Mutational analysis of a minibinder against a Streptomyces serine/threonine-protein kinase

The target was a serine/threonine-protein kinase from Streptomyces abyssomicinicus.

Target sequence: MWDLTPSDPRTVGPYRTRAVLGEGGMGRVLLATDPTGGLVAVKLVRDTFAAYDDTFRQRLHREAVAARRIHSPHTARVVDADADAGIPWLAYEFHHGPTLHRALTATTALPPDTVLHLAAGLATALHDIHTANFIHRDLSTANVLLTDTGPVVIDFGIARPTRPTTG

Starting binder sequence: MDFSLLRLILGLLIGSGGFSPEQIEEVKEILFEVFREFLEEFAEEYGEDDEKFDEFSDYFNTRPNKFSLDELFDFFSDIYDYFFD

The two are predicted to dock like this:
Amino acid sequence: MWDLTPSDPRTVGPYRTRAVLGEGGMGRVLLATDPTGGLVAVKLVRDTFAAYDDTFRQRLHREAVAARRIHSPHTARVVDADADAGIPWLAYEFHHGPTLHRALTATTALPPDTVLHLAAGLATALHDIHTANFIHRDLSTANVLLTDTGPVVIDFGIARPTRPTTG
Amino acid sequence: MDFSLLRLILGLLIGSGGFSPEQIEEVKEILFEVFREFLEEFAEEYGEDDEKFDEFSDYFNTRPNKFSLDELFDFFSDIYDYFFD
Repeated sequence: MWDLTPSDPRTVGPYRTRAVLGEGGMGRVLLATDPTGGLVAVKLVRDTFAAYDDTFRQRLHREAVAARRIHSPHTARVVDADADAGIPWLAYEFHHGPTLHRALTATTALPPDTVLHLAAGLATALHDIHTANFIHRDLSTANVLLTDTGPVVIDFGIARPTRPTTG
Repeated sequence: MDFSLLRLILGLLIGSGGFSPEQIEEVKEILFEVFREFLEEFAEEYGEDDEKFDEFSDYFNTRPNKFSLDELFDFFSDIYDYFFD
């Protein structure tokens, strides 16, 4: 986490930005506060071309809608989104903790008790994601946060269009 | 079906080792639940017409208490090779 640069927006929708949480190929993530002072993680979707087309905005909207249907203590909920903004964005519940990738890079192995708790939490996340008829693509250790309450799956990527399993 | 979360869970459990006998039973329960989710989702997407899928499903669902931890790991490896070969 580091300071905002001059090119970082001071607000995104109703959220006031505070710091940079990270940056990747799909965009930049900012720590922000909502109007009540609650913390969110705001993902600004990276613009690698001059314009966002309707297909891209539709996929982002679909991801946001799908992610709101997932009810799990082990997934990061999307709390707000604006796919039609000049720079499209998503807001997630903020979760404190390092990625599983960073934890594994920092140690040679995790203790068996820790692995068991992670596996159980990730199995719960899998069940909850499946129940919501959402397909998580290209999940890796970089997409799992280690929090005080267990693992949290983040950054669902672009959701595959699906038929509802009940439909 | 996206196997990435399943593979992450499996990789964590294989990479750990050193489970106590009580922990091994918990690991088996986790693997059974995860695999049942996989079978249900796969059947919904691709149907139950796949002969090899039917063999895996029938074996797993009728004999869940027969798997040792090593057999579960081998079973996941066989499924991965069949569907991603």

All structures and binding outcomes described here were predicted by computer, and none was measured.

The first variant combined the binder mutations Ser4Glu, Leu8Ile, Ser16Val and Glu41Gly. Ser4 had hydrogen-bonded to the backbone of target Leu139, while the other three had touched target Thr141, Val115 and His130, respectively. Predicted affinity decreased sharply, and no reliable complex emerged. Glutamate may have been repelled by target Asp138, and glycine may have loosened the binder's second helix.

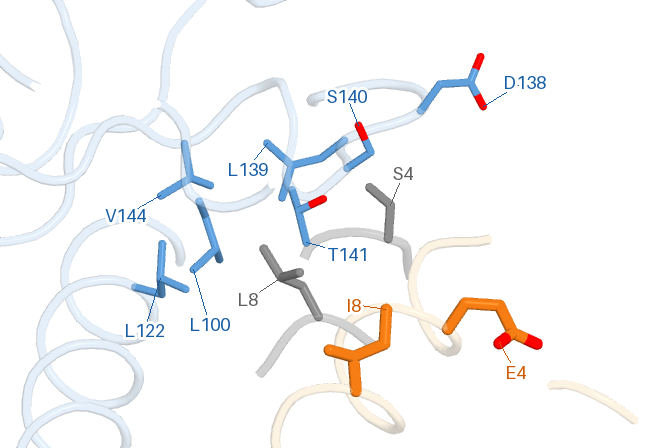
Leu8Ile and Ser4Glu overlaid on the parent pose near target Asp138, Leu139 and Thr141, with old side chains gray, new ones orange and target residues blue. Only one of the repeated predictions is pictured each time, with dashes for its possible hydrogen bonds; the text goes by what most predictions agree on, which may be fewer bonds.

Asp2His, Leu5Phe, Gln23Arg and Glu45Lys were tested next. On the target, Asp2 had hydrogen-bonded to the Asp138 backbone, Leu5 had rested against Leu122, Leu126 and Leu139, Gln23 had hydrogen-bonded to Asp113, and Glu45 had grazed Ile135. The set was predicted to be strongly deleterious. The binder's placement became uncertain, possibly because phenylalanine crowded the leucine cluster.

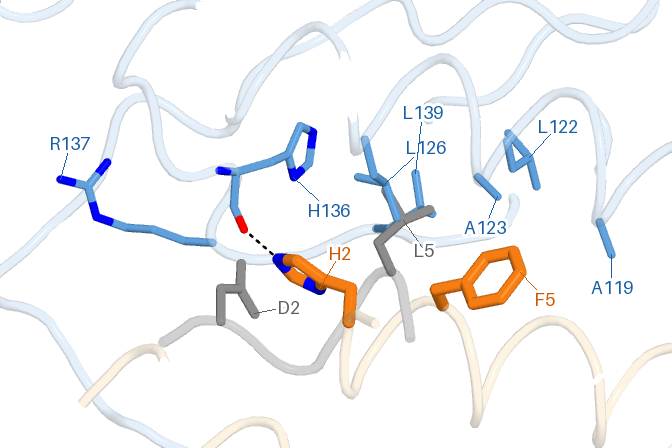
Leu5Phe and Asp2His with target Leu122, Leu126, His136 and Leu139.

Another variant carried Ile9Val, Ile30Met and Glu45Asp. Ile9 had contacted target Leu122 and Ala123, Ile30 had covered target Ala119 and Ala120, and Glu45 was peripheral. It ranked far worse, without a dependable binding mode. Alanines leave a shallow surface, which the shorter valine and more flexible methionine may have fitted less closely.

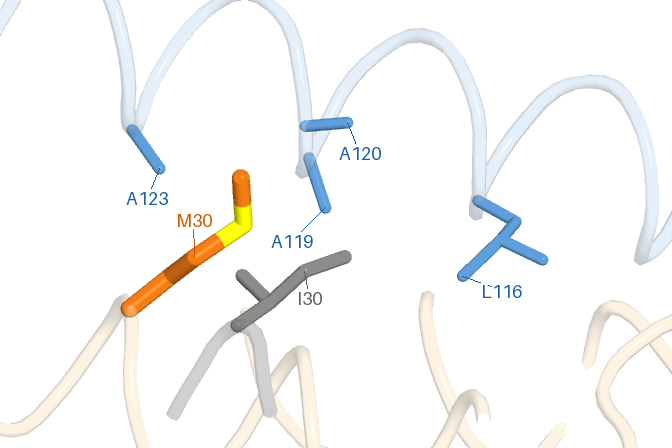
Ile30Met superposed on the parent pose beside target Leu116, Ala119 and Ala120.

Leu13Tyr and Glu41Ile replaced residues lying against target Ala119 and His130, respectively. The pair was expected to reduce affinity greatly. No credible arrangement was found, but tyrosine was plausibly too large for the space beside Ala119.

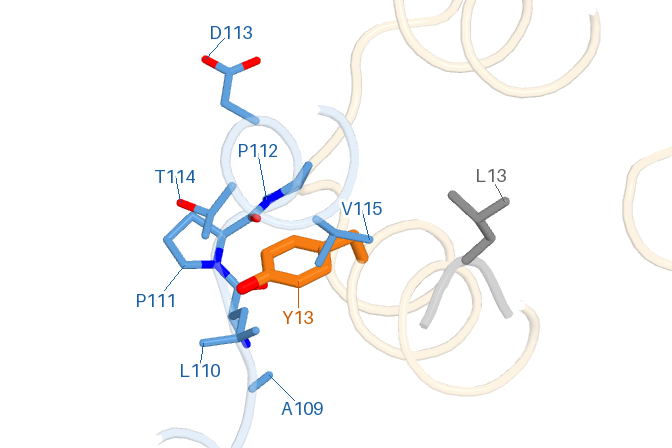
Leu13Tyr overlaid on the parent pose near target Pro112, Asp113 and Val115.

Ile30Thr, Val34Phe and Glu44Arg all lay in the second helix. Ile30 had met target Ala119 and Ala120, Val34 had met target Ala123 and Leu126, and Glu44 had brushed target His130. Predicted affinity fell steeply, leaving the contacts unresolved. Threonine's hydroxyl and phenylalanine's bulk may each have disturbed the close nonpolar fit between the helices.

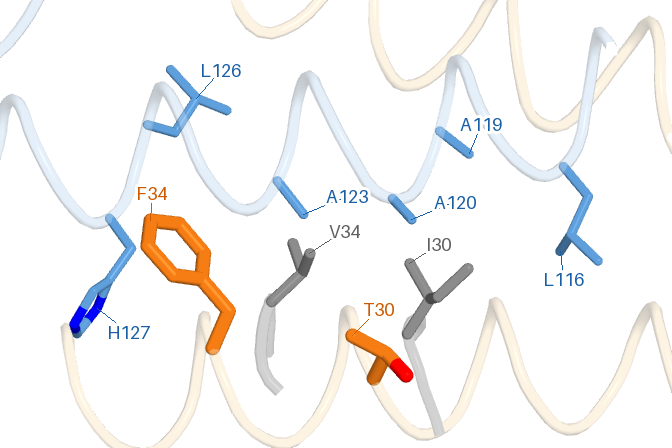
Val34Phe and Ile30Thr with target Ala119, Ala120, Ala123 and Leu126.

Leu12Phe, Leu13Gln, Gln23Glu and Glu44Pro altered residues that had faced target Leu100, Ala119, Asp113 and, marginally, His130. This variant ranked much worse than the parent sequence and could not be docked convincingly. Possible causes included a polar group at a hydrophobic site, an acid beside target Asp113 and a proline within a helix.

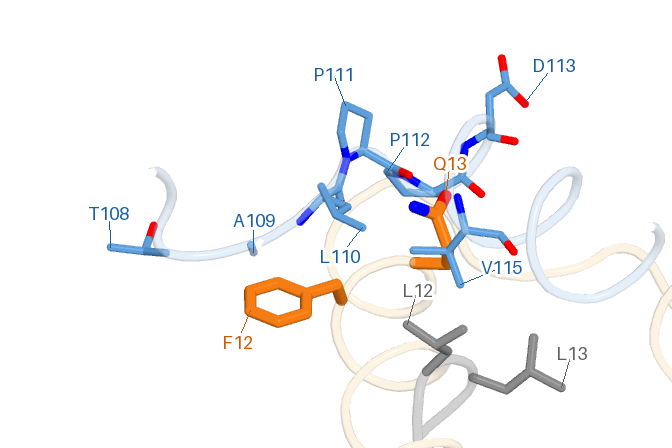
Leu12Phe and Leu13Gln placed on the parent pose near target Leu110, Pro112 and Val115.

Leu8Ile was then paired with Glu33Arg. Leu8 had touched target Thr141, whereas Glu33 had no consistent partner. Predicted affinity increased, and both mutations entered the parent sequence. Ile8 contacted target Leu139, Ser140 and Thr141, Arg33 hydrogen-bonded to target Thr124, and binder Phe19 and Val27 gained contact with target Leu116. Isoleucine's branching and arginine's reach may both have helped, suggesting that Leu8Ile had not driven the first variant's decline.

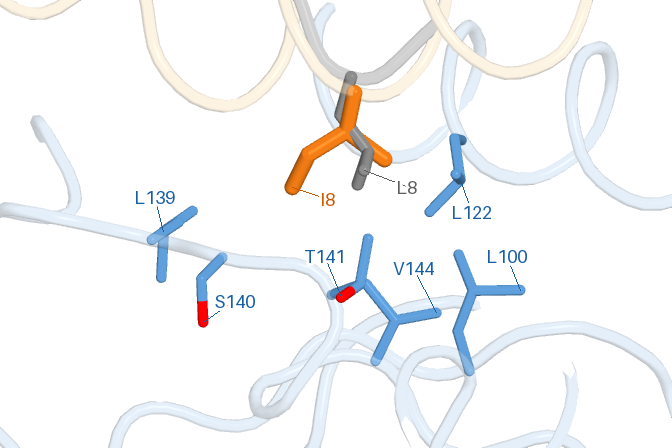
Leu8Ile beside target Leu139, Ser140 and Thr141.

Glu37Thr, Glu40Ser and Glu44Arg removed three acids from the second helix. Glu37 had hydrogen-bonded to target His127 and His130, and the other two had only skimmed His130. The combination was predicted to be beneficial and became the parent sequence. Thr37 gave up those bonds but lay against target Leu126 and His130, and Ser40 also met His130. Arg44 hydrogen-bonded to target Asn133 and to His130, including its backbone. These new bonds, at the end of the target helix, probably helped offset the ones lost.

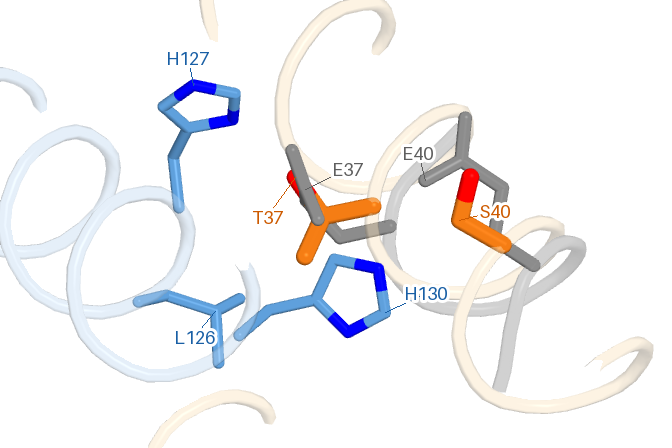
Glu37Thr and Glu40Ser with target Leu126, His127 and His130.

Leu5Val, Gln23Pro and Glu26Asp followed. Leu5 had nestled among target Leu122, Leu126, His136 and Val153, while Gln23 and Glu26 had flanked target Leu116. Modelled affinity decreased greatly, with no trustworthy pose. The shorter side chains probably left gaps, and proline could have distorted the helix.

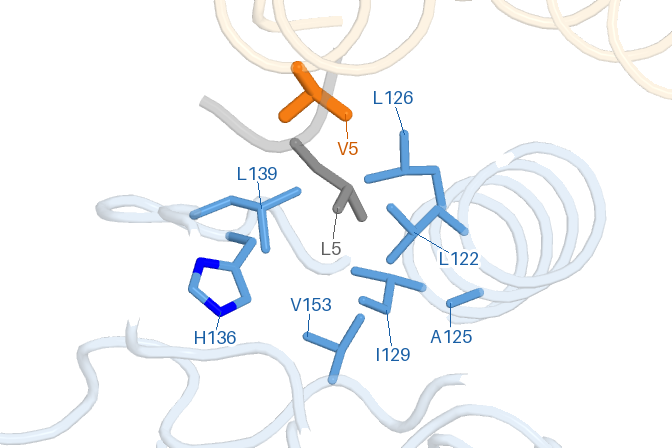
Leu5Val among target Leu122, Leu126, His136 and Val153.

The next variant comprised Asp2Lys, Ser16Leu, Thr37Ser and Arg44Leu. Asp2 had bonded to the backbone of target Asp138, close to its like charge. Ser16 had touched target Val115, Thr37 target Leu126 and His130, and Arg44 had bonded to target His130 and Asn133. The variant ranked far worse and had no well-defined interface. Any benefit of charge reversal may have been outweighed by leucine's inability to replace the Arg44 hydrogen bonds.

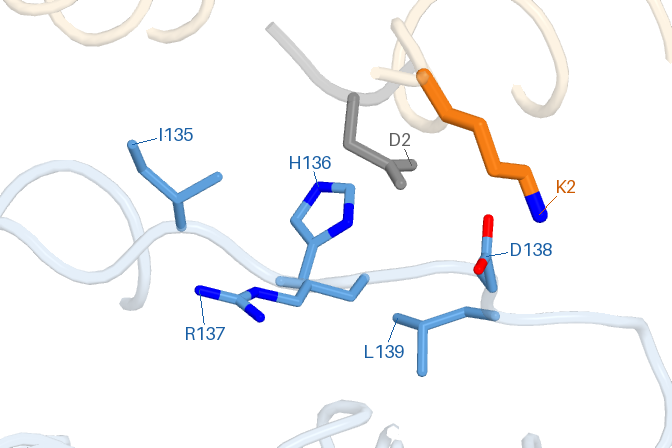
Asp2Lys superposed on the parent pose by target His136, Arg137 and Asp138.

Gly11Asn, Ser16Val, Val27Ala and Glu41Phe were introduced together. Gly11 had no regular partner, and the others had contacted target Val115, Leu116 and His130, respectively. This variant was expected to enhance affinity, and all four mutations were retained. Val16 reached target Pro112 as well as Val115, a nonpolar patch that likely suited it better than serine. Asn11 remained unengaged, and Ala27 and Phe41 made only faint contact. Elsewhere, binder Met1 met target Leu126, and Asp2 bonded to the backbone of target His136 and Arg137. No single mutation could be credited.

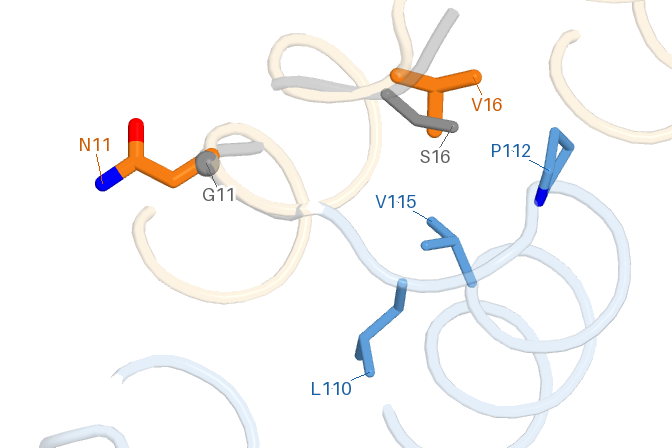
Ser16Val and Gly11Asn with target Leu110, Pro112 and Val115.

Met1Thr, Ser4Tyr and Arg33Tyr changed residues that had, in turn, touched target Leu126, bonded to the target Leu139 backbone and bonded to target Thr124. Predicted affinity decreased. Tyr33 found target Ala123 and a hydrogen bond to His127, but Thr1 only grazed target Ile135, Tyr4 lacked serine's bond, and Asp2 lost its bonds to target His136 and Arg137. Looser anchoring of the binder's N-terminus was a likely cause.

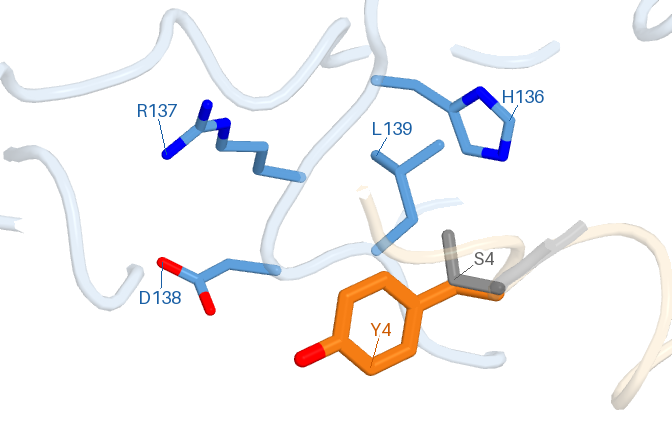
Ser4Tyr alongside target Arg137, Asp138 and Leu139.

Leu6Phe was combined with Ile8Val. Leu6 had lightly touched target Leu126, and Ile8 had lain against target Leu139 and Ser140. The pair was predicted to be deleterious. Phe6 made no stable contact, and Val8 kept only Ser140, apparently being too short for Leu139. Binder Met1 also left target Leu126, and Asp2 again lost its bonds to target His136 and Arg137.

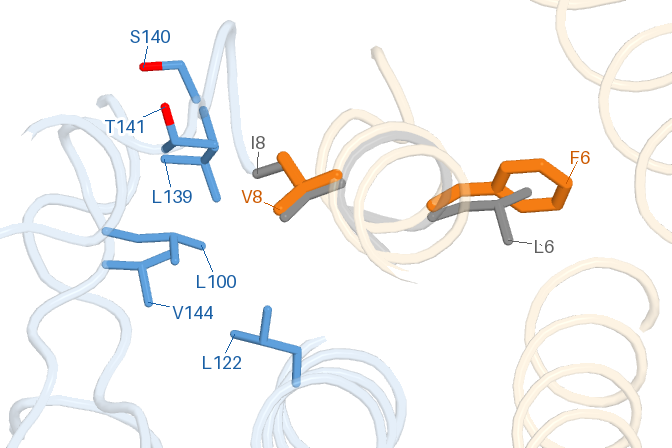
Ile8Val and Leu6Phe with target Leu139, Ser140 and Thr141.

Asp2Met, Leu6Ala, Arg44Lys and Asp85Gln formed another variant. Asp2 had bonded to the backbone of target His136 and Arg137, and Arg44 to target Asn133 and the His130 backbone. Leu6 had brushed target Leu126, and Asp85 had no partner. The variant ranked worse. Met2 touched target Ile135 and bonded to His136 through its own backbone, Lys44 kept only the Asn133 bond, and Ala6 and Gln85 added nothing new. Lysine's single amino group probably bridged two sites less readily than arginine's guanidinium.

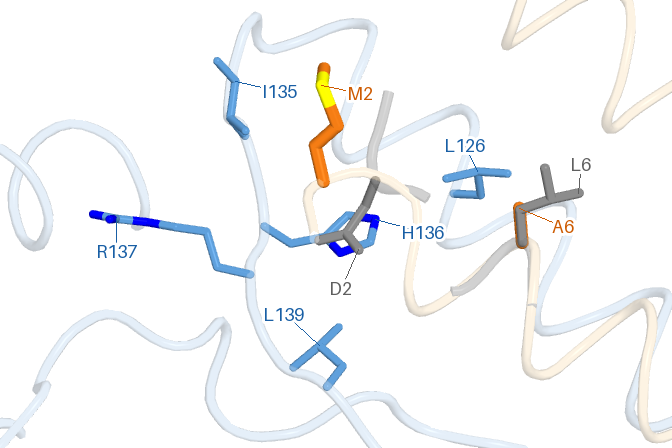
Asp2Met and Leu6Ala near target Leu126, Ile135, His136 and Arg137.

Leu5Arg and Arg44Ile replaced the leucine enclosed by target Leu122, Ala125, Leu126 and Val153 and the arginine bonded to target His130 and Asn133. A large decrease in affinity was predicted, and the pose was indeterminate. Both substitutions appeared mismatched, putting charge at a hydrophobic site and hydrocarbon at a polar one.

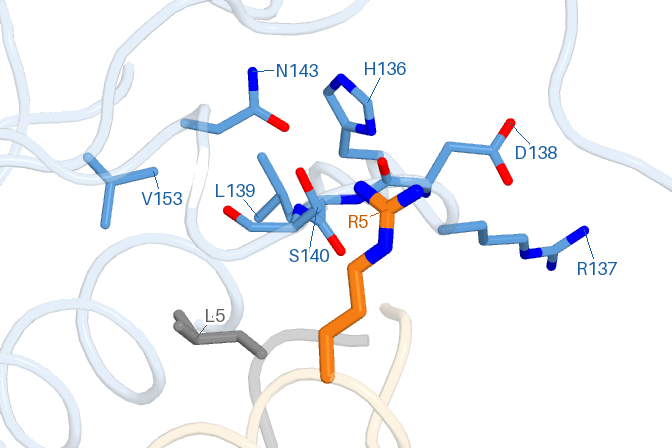
Leu5Arg overlaid on the parent pose near target His136, Leu139 and Val153.

Ile9Tyr and Gln23Thr were examined next. Ile9 had sat against target Leu122 and Leu126, and Gln23 had bonded to target Asp113 while touching Leu116. The mutations were expected to reduce affinity severely, and no clear complex was obtained. Tyrosine may have crowded the target helix, while threonine was probably too short to reach Asp113.

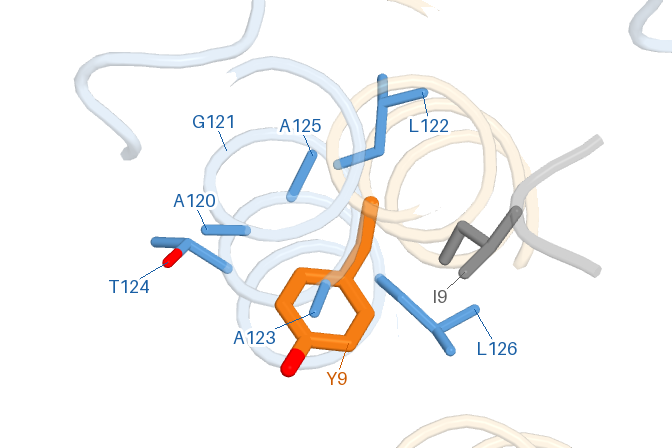
Ile9Tyr laid over the parent pose beside target Leu122, Ala123 and Leu126.

Phe19Leu, Glu26Phe, Arg33Val and Arg44Phe were applied together. Phe19 had covered target Pro112 and Leu116, and Glu26 had touched target Leu116 near the like charge of Asp113. The arginines had bonded to target Thr124, His130 and Asn133. The set was predicted to be highly deleterious and gave no reliable pose. Losing both arginines' hydrogen bonds plausibly outweighed any relief of repulsion.

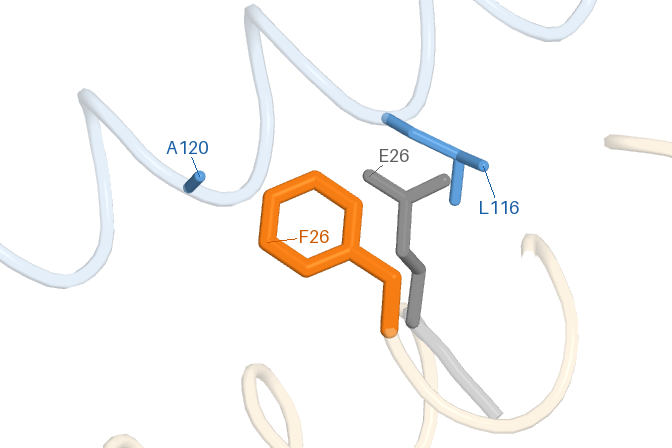
Glu26Phe with target Leu116 and Ala120.

Leu6Tyr was paired with Phe19Leu. Leu6 had grazed target Leu126, and Phe19 had spanned target Pro112 and Leu116. Predicted affinity decreased. Tyr6 had no lasting partner, and Leu19 scarcely reached either residue, suggesting that the ring's breadth mattered. Binder Met1 again lost target Leu126, and Asp2 its bonds to target His136 and Arg137, so the position 6 mutation may also have contributed.

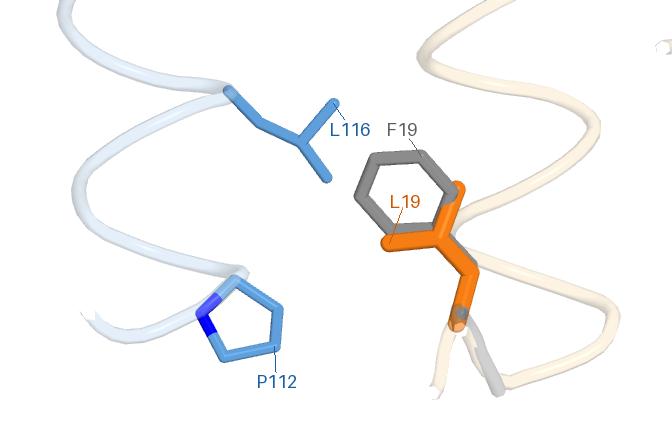
Phe19Leu beside target Pro112 and Leu116.

The best design carried Leu8Ile, Gly11Asn, Ser16Val, Val27Ala, Glu33Arg, Glu37Thr, Glu40Ser, Glu41Phe and Glu44Arg. It ranked far better than the starting binder, and its interface was modelled with confidence.

Final binder sequence: MDFSLLRIILNLLIGVGGFSPEQIEEAKEILFRVFRTFLSFFAREYGEDDEKFDEFSDYFNTRPNKFSLDELFDFFSDIYDYFFD

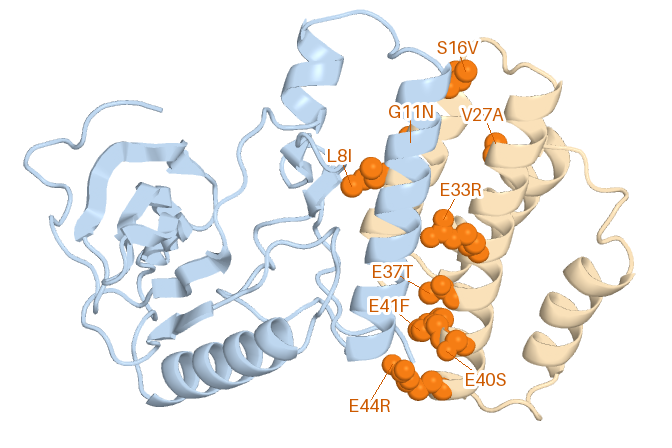
The final complex, with the target pale blue, the binder pale orange and side chains differing from the start shown as orange spheres.

Although no mutation was tested alone, the predictions favored closely fitted aliphatic side chains along the target helix running from Pro112 to His130. Binder Leu5 and Ile9 covered target Leu122 and Leu126, Leu13 and Ile30 covered target Ala119, and Val34 met target Leu126. Binder Ile8 and Leu12 extended this surface to target Leu139 and Leu100, while Val16 and the aromatic Phe19 occupied the patch around target Pro112.

At the edges, the predictions favored hydrogen-bonding groups of suitable reach: binder Asp2 and Ser4 for the backbone of the target's His136 to Leu139 loop, Gln23 for target Asp113, Arg33 for target Thr124, and Arg44 for target His130 and Asn133, with small Thr37 and Ser40 also beside His130. They disfavored variants that put aromatic, polar or shortened side chains in the aliphatic core, introduced proline into the second helix, or replaced Arg44 with a hydrophobic residue.